Swapping side chains on a nanobody against a NIPSNAP protein

The target, a bacterial NIPSNAP domain-containing protein: MKTYELRTYWLSTPEAAQAYVDTHWPRHIPSLSKFGITTRGIWLAAATEYDPSNRVVALVSYADGIDPAAASADFMGSADFREDMAGFSPADILRVEAVALEPAAASPLA

The starting nanobody: QVQLVESVGGLVQPGDSLRLSCAASGPITFILSMAWFRQVPGKEREFVSHIYLEELIKYADSVEGRFTISRDSAKRTVYLQMNTLAPEDTAAYYCAAVNEKPRYYYRPESYASWGQGTLVTVSS

A model of the two together, with the target as the first chain:
Amino acid sequence: MKTYELRTYWLSTPEAAQAYVDTHWPRHIPSLSKFGITTRGIWLAAATEYDPSNRVVALVSYADGIDPAAASADFMGSADFREDMAGFSPADILRVEAVALEPAAASPLA
Amino acid sequence: QVQLVESVGGLVQPGDSLRLSCAASGPITFILSMAWFRQVPGKEREFVSHIYLEELIKYADSVEGRFTISRDSAKRTVYLQMNTLAPEDTAAYYCAAVNEKPRYYYRPESYASWGQGTLVTVSS
């Protein structure tokens, strides 16, 4: 079974979140694949009166035998990462949380 | 939980240079901010330098122009190049990290993970 990771990115403005989900994450999809990281979904989280934050949510999986921390570090240090982020201000990413997930037996993504 | 391990410090003469490194390990996949602090016994931890990703860099006034922070994201390592060392730079140096862009980057409370510290002594 693959290791999954749910990532939440907090962005500084609605515009930054929109750009991240519409422009920069689509560039990340093929780049991440080179490091054994498959994108399973990307979403713009709905802002509410109880949580007005600007969030992008991504679900990725790591190929069998890949160390998630090492693969992510290699990607973040790569030219692909820098090219993917061209035109996006890194200061607009305020926080990132990542939760490792193990698929349940009945999960459609296994 | 990220673990941070600083390189061995040292005893140097005034005017010398020394480079510190701090390597992060553990299952966490993201480290947005890394920083260096220092502490003289009996005093509070003092901000030295901060780096967000590889781009937004801040220095304490007392070290600006003499110290340089950098990082290697692939190695999950931050560096502090310390030039023109003076006796007042004598302290334990601590590496720190957090998975956000801290509003108050110069406050120790902004950081979630800390190294054990490494001693730098500049002889007088």

The site spans target strand residues, including E5, R7 and L94 to A98, and helical ones, including M76, P90 and A91. Numbering is sequential along each chain, with no antibody scheme. All structures and binding outcomes here are computer predictions, not measurements. Each variant is built on and compared with the working design, the best so far, and every swap is in the nanobody.

What does F30H do in CDR1, where F30 rests against target R7, M76, V96 and A98? It gives a far poorer predicted binder with no reliable pose, so F30 stays. Histidine is probably too polar for this largely hydrophobic patch.

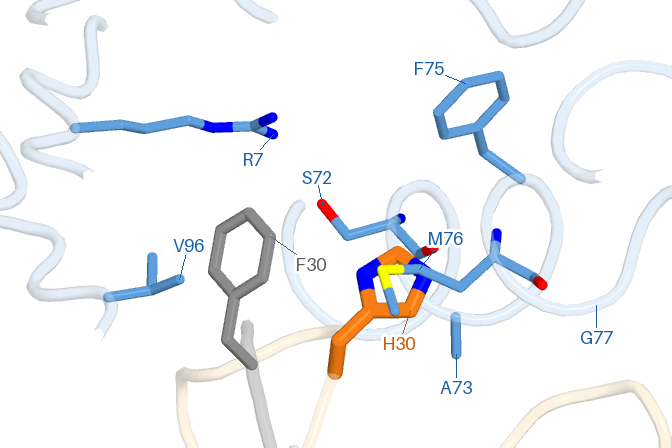
F30H overlaid on the earlier pose near target R7, M76 and V96, with the old side chain gray, the new one orange and target residues blue. These views use one predicted model apiece and draw its polar contacts as dashes; the discussion ignores those that don't recur across predictions.

In CDR2, L53 touches target P90, and in CDR3, E100 touches target R95. How do L53Y and E100R fare together? The variant is a poorer predicted binder and is dropped. The model cannot place it confidently, and either swap could be responsible.

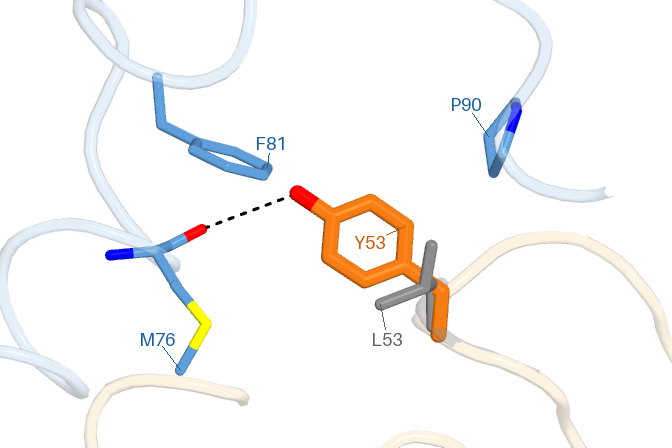
L53Y with target M76, F81 and P90.

What about L53Y alone, at that same contact with target P90? This is a better predicted binder and becomes the working design. The larger tyrosine keeps P90 and reaches target M76, probably covering more nonpolar surface, although binder T29 loses target A69. The previous loss now points to E100R, which puts a positive charge beside target R95.

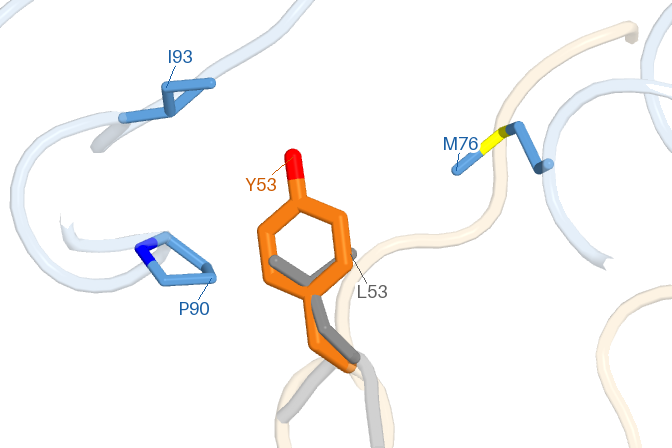
L53Y with target M76, P90 and I93.

Binder K101 forms a backbone-to-backbone hydrogen bond with target L94. What follows from K101L? The result is a far poorer predicted binder, with no dependable pose, and lysine stays. Leucine has the same backbone groups, so the contacts do not explain this.

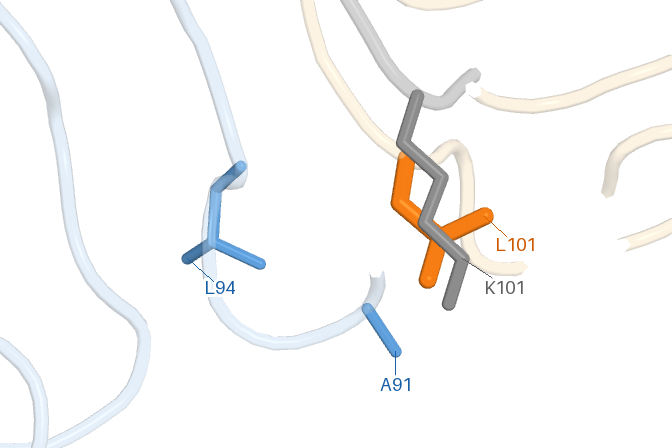
K101L with target A91 and L94.

F30 covers the patch around target V96, and binder L32 meets target R95 and V96. What happens with F30L and L32S? A far poorer predicted binder results, lacking a trustworthy pose, and is discarded. Shrinking both side chains may remove too much hydrophobic cover, though their effects cannot be separated.

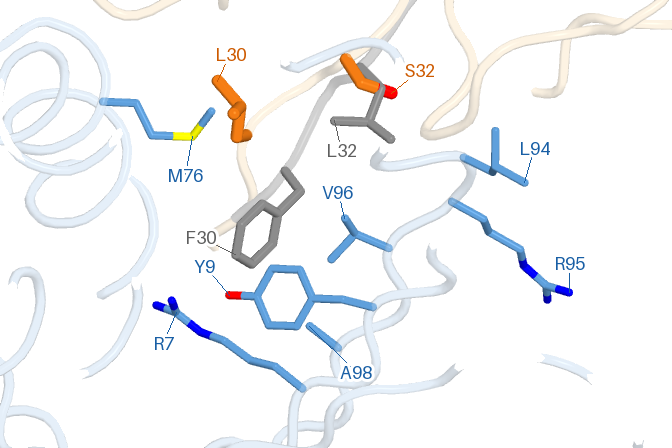
F30L and L32S overlaid on the earlier pose near target R7, M76, R95 and V96.

Binder I28 only grazes target A69. How does I28V compare? Predicted binding is about the same, and the working design stands. Valine also just brushes A69, so the missing methyl group probably contributes little.

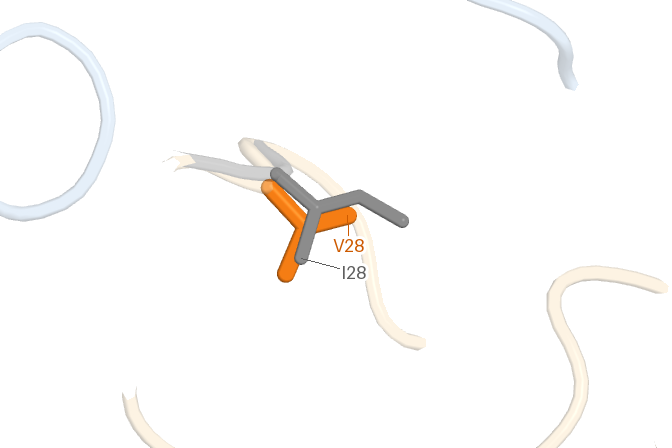
I28V, with no target residue near enough to be drawn.

Binder Y52 hydrogen-bonds to the backbone of target P90 and I93, while K101 bonds to target L94. What do Y52H and K101E yield? They make a poorer predicted binder and are not kept. The hydrogen bonds survive, but binder F30 loses target R7 and A98. The nanobody may sit slightly differently, for which neither swap can be singled out.

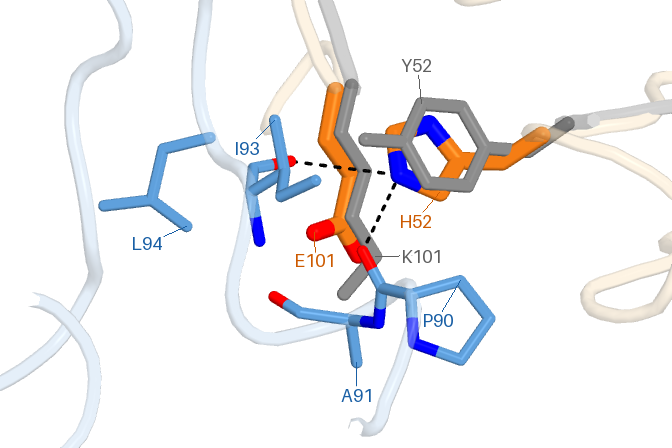
Y52H and K101E with target P90, A91, I93 and L94.

F30 touches target R7, M76, V96 and A98, whereas binder V98 has no lasting target contact. How does F30I with V98G turn out? It is a far better predicted binder, and both swaps enter the working design. I30 touches only R7 and V96, and G98 makes no steady contact, but binder L56 gains target P90 and K101 now packs against target L94. A smaller hydrophobic side chain or a more flexible CDR3 base may let the loops settle better, so the credit belongs to the pair.

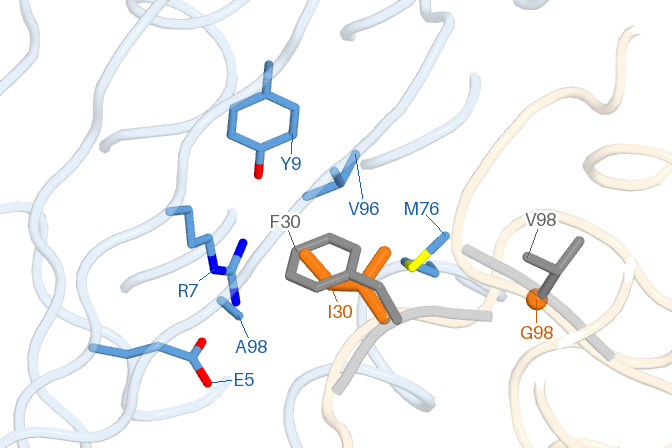
F30I and V98G with target R7, M76, V96 and A98.

Binder G26 skims target A69, and L56 lies against target P90 and A91. What comes of G26S with L56D? The model finds a far poorer binder that it cannot position reliably, so neither swap stays. Aspartate would bring charge to a nonpolar surface, though losing glycine could also strain CDR1.

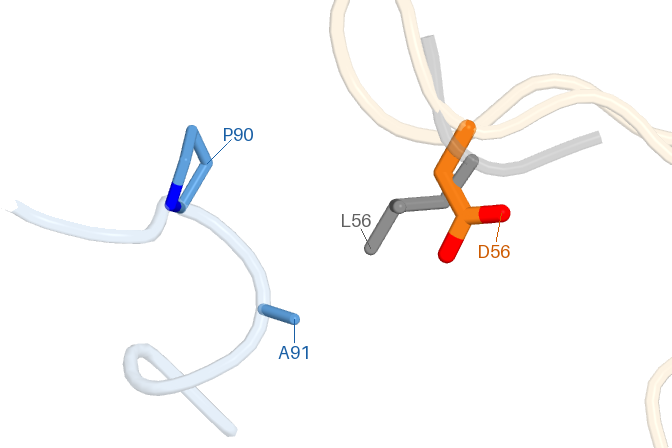
L56D with target P90 and A91.

Y52 now bonds to the backbone of target I93, and L56 covers target P90 and A91. What is the effect of Y52F and L56H? This variant is a far poorer predicted binder and is set aside. F52 touches A91 without the hydrogen bond, and H56 hardly reaches A91. CDR1 also shifts: T29 loses target E5 and P68, while binder I28, T29 and I30 gain target A73, R7 and E97, respectively. A weakened CDR2 hold may let the whole nanobody slide.

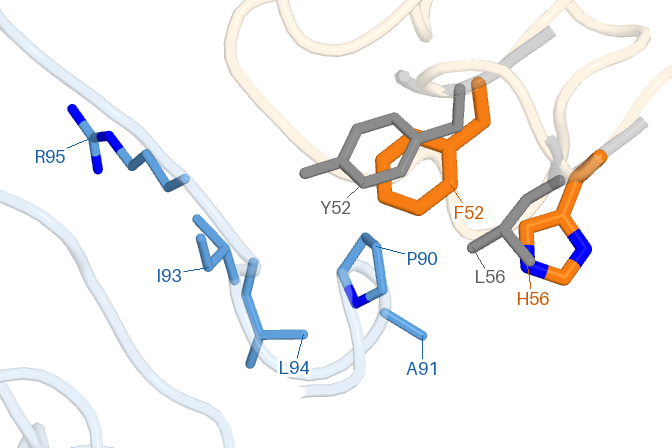
Y52F and L56H with target P90, A91 and I93.

K101 packs against target A91 and L94 and bonds to the L94 backbone, while binder Y104 has no steady contact. Where do K101L and Y104E lead? They give a better predicted binder, and both join the working design. L101 keeps the same contacts, and E104 has no lasting ones. Leucine may suit these nonpolar neighbors, but K101L alone did badly earlier, so any benefit seems to depend on Y104E or the intervening swaps.

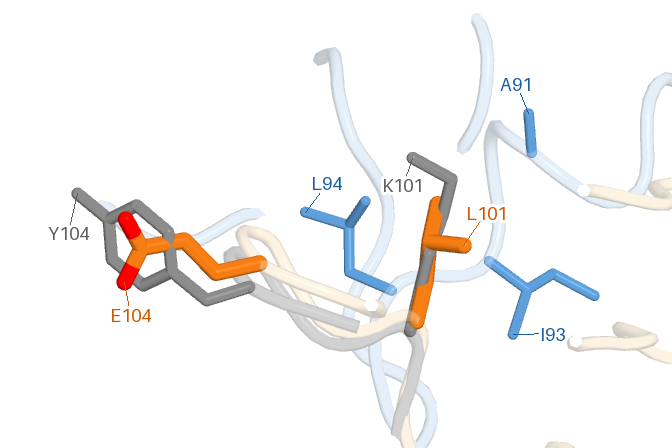
K101L and Y104E with target A91, I93 and L94.

T29 hydrogen-bonds to target E5 and touches target P68, while I30 meets target R7 and V96. What if T29S and I30F are combined? The outcome is a poorer predicted binder, which is dropped. F30 regains target M76 and A98, but S29 holds no steady contact. Threonine's methyl group may help position its hydroxyl, although the bulkier neighbor could also displace it.

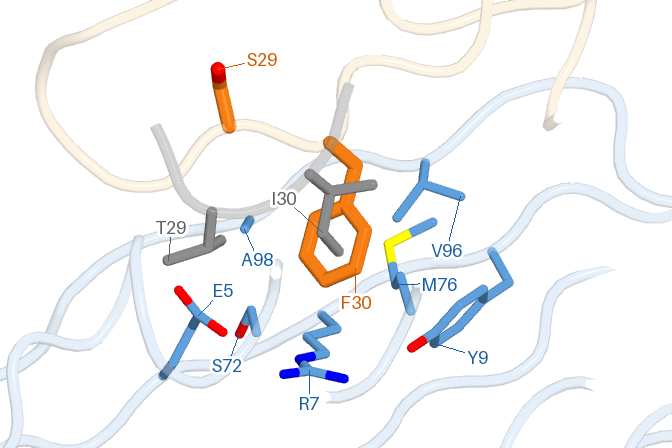
T29S and I30F with target E5, R7, M76 and V96.

Binder E55 touches target P90, and L101 sits against target A91 and L94. How do E55D and L101K perform? Together they make a poorer predicted binder, and the working design stands. K101 preserves the contacts, while D55 loses P90, perhaps because it is one carbon shorter. Either swap may contribute.

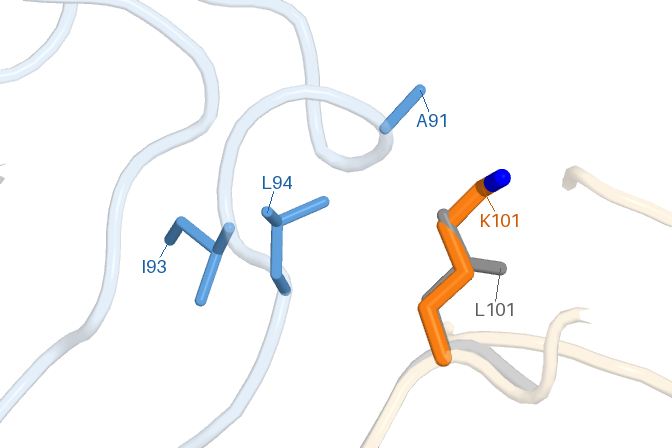
L101K with target A91, I93 and L94.

Y52 leans on target P90 and bonds to the backbone of target I93. What does Y52F do by itself? It produces a poorer predicted binder, so tyrosine stays. The ring still meets P90, but the hydrogen bond is gone. Since only a hydroxyl is removed, that bond is the likely source of the difference.

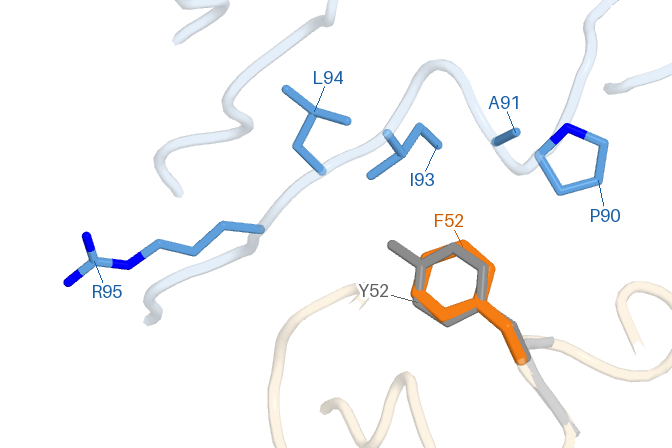
Y52F with target P90, A91 and I93.

E100 lies against target R95, and L101 against target A91 and L94. What results from E100L and L101F? The pair gives a far poorer predicted binder and is discarded. L100 still touches R95 but offers no opposite charge. F101 keeps A91 and the backbone bond yet stops packing against L94, while binder I30 gains target M76. Lost charge pairing, an ill-fitting ring or both could be the cause.

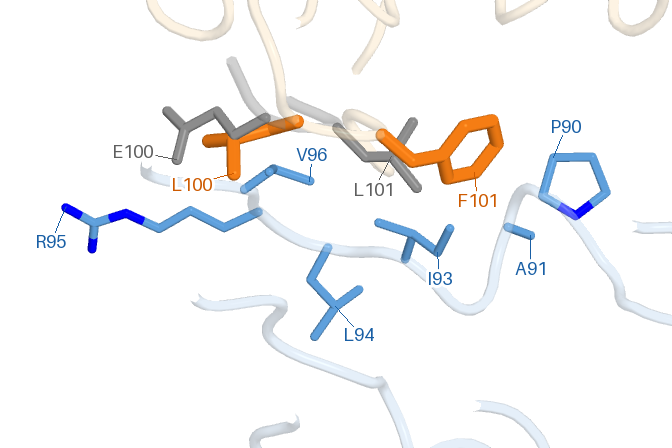
E100L and L101F with target A91, L94 and R95.

Y53 now spans target M76, F81 and P90, and L101 touches target A91 and L94. How does the design respond to Y53L and L101K? It becomes a far poorer predicted binder, and neither swap is kept. K101 retains its contacts and I30 gains M76, but L53 reaches only P90, which binder Y52 no longer touches. This fits the earlier advantage of tyrosine at 53, though lysine may add to the loss.

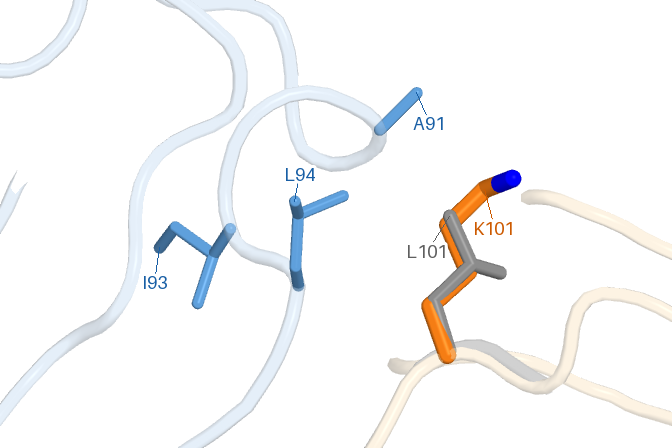
L101K with target A91, I93 and L94.

I30 contacts target R7 and V96, and Y53 covers target M76, F81 and P90. What about I30T with Y53E? This far poorer predicted binder has no reliable pose and is set aside. Both swaps bring polar groups to largely hydrophobic patches, a plausible cost that cannot be divided between them.

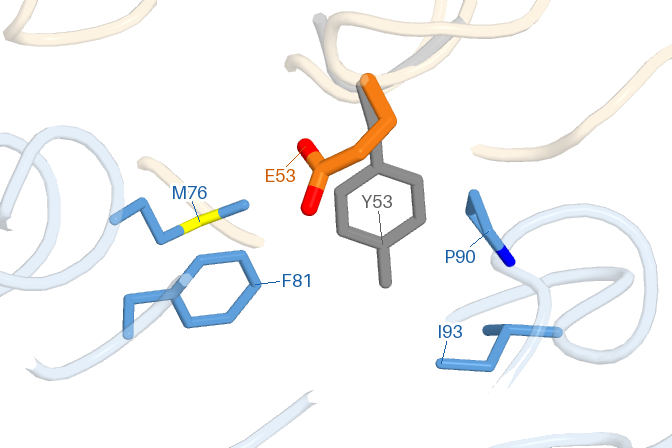
Y53E overlaid on the earlier pose near target M76, F81 and P90.

With I30 and Y53 making those same contacts, what do I30F and Y53L give? The variant is a poorer predicted binder and is not adopted. F30 adds target M76 and A98, but L53 gives up target M76 and F81, and Y52 loses target P90. Broader contact at 30 apparently does not offset the smaller side chain at 53, and may itself be unhelpful.

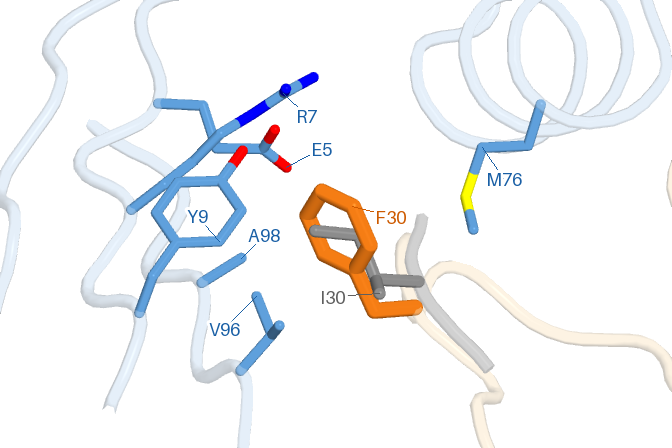
I30F with target R7, M76, V96 and A98.

L32 rests on target V96, and E100 on target R95. How do L32I and E100V fare? They yield a far poorer predicted binder with no dependable pose, leaving the working design unchanged. Both new side chains branch close to the backbone, which may crowd the fit, and valine removes the negative charge near R95.

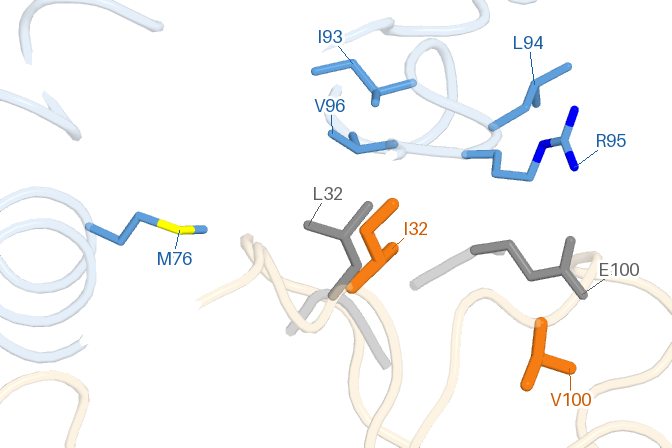
L32I and E100V overlaid on the earlier pose near target R95 and V96.

The best design overall carries F30I, L53Y, V98G, K101L and Y104E. It is a far better predicted binder than the start, with a confidently modelled interface.

Its sequence: QVQLVESVGGLVQPGDSLRLSCAASGPITIILSMAWFRQVPGKEREFVSHIYYEELIKYADSVEGRFTISRDSAKRTVYLQMNTLAPEDTAAYYCAAGNELPREYYRPESYASWGQGTLVTVSS

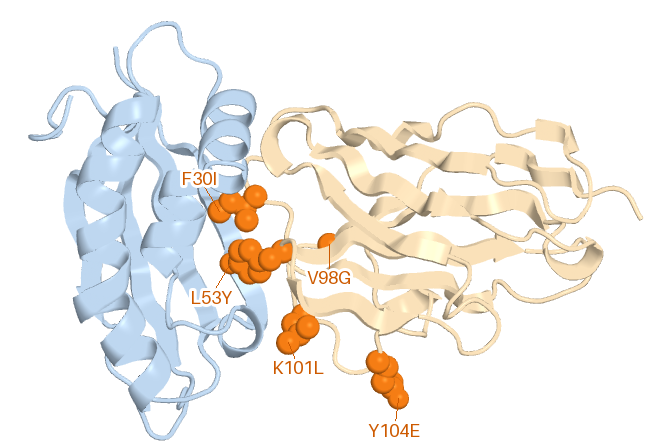
The final complex, with the target pale blue, the nanobody pale orange and side chains that differ from the start as orange spheres.

For this target, the predictions favor hydrophobic packing held in place by a few hydrogen bonds. Single swaps support tyrosine at binder 53, covering target M76, F81 and P90, and at binder 52, where the hydroxyl reaches the backbone of target I93. In CDR1, the favored set is T29 bonding to target E5, with hydrophobic I30 and L32 over target V96. Binder E55 and L56 meet target P90 and A91.

In CDR3, binder N99 and L101 form backbone bonds with target V96 and L94, and the predictions favor acidic E100 beside target R95. I30 is supported in company with G98, and L101 in company with E104. The predictions argue against polar side chains at binder 30, 53 and 56, shortening 29 or 55, and removing the acid at 100, though most of that evidence comes from paired swaps.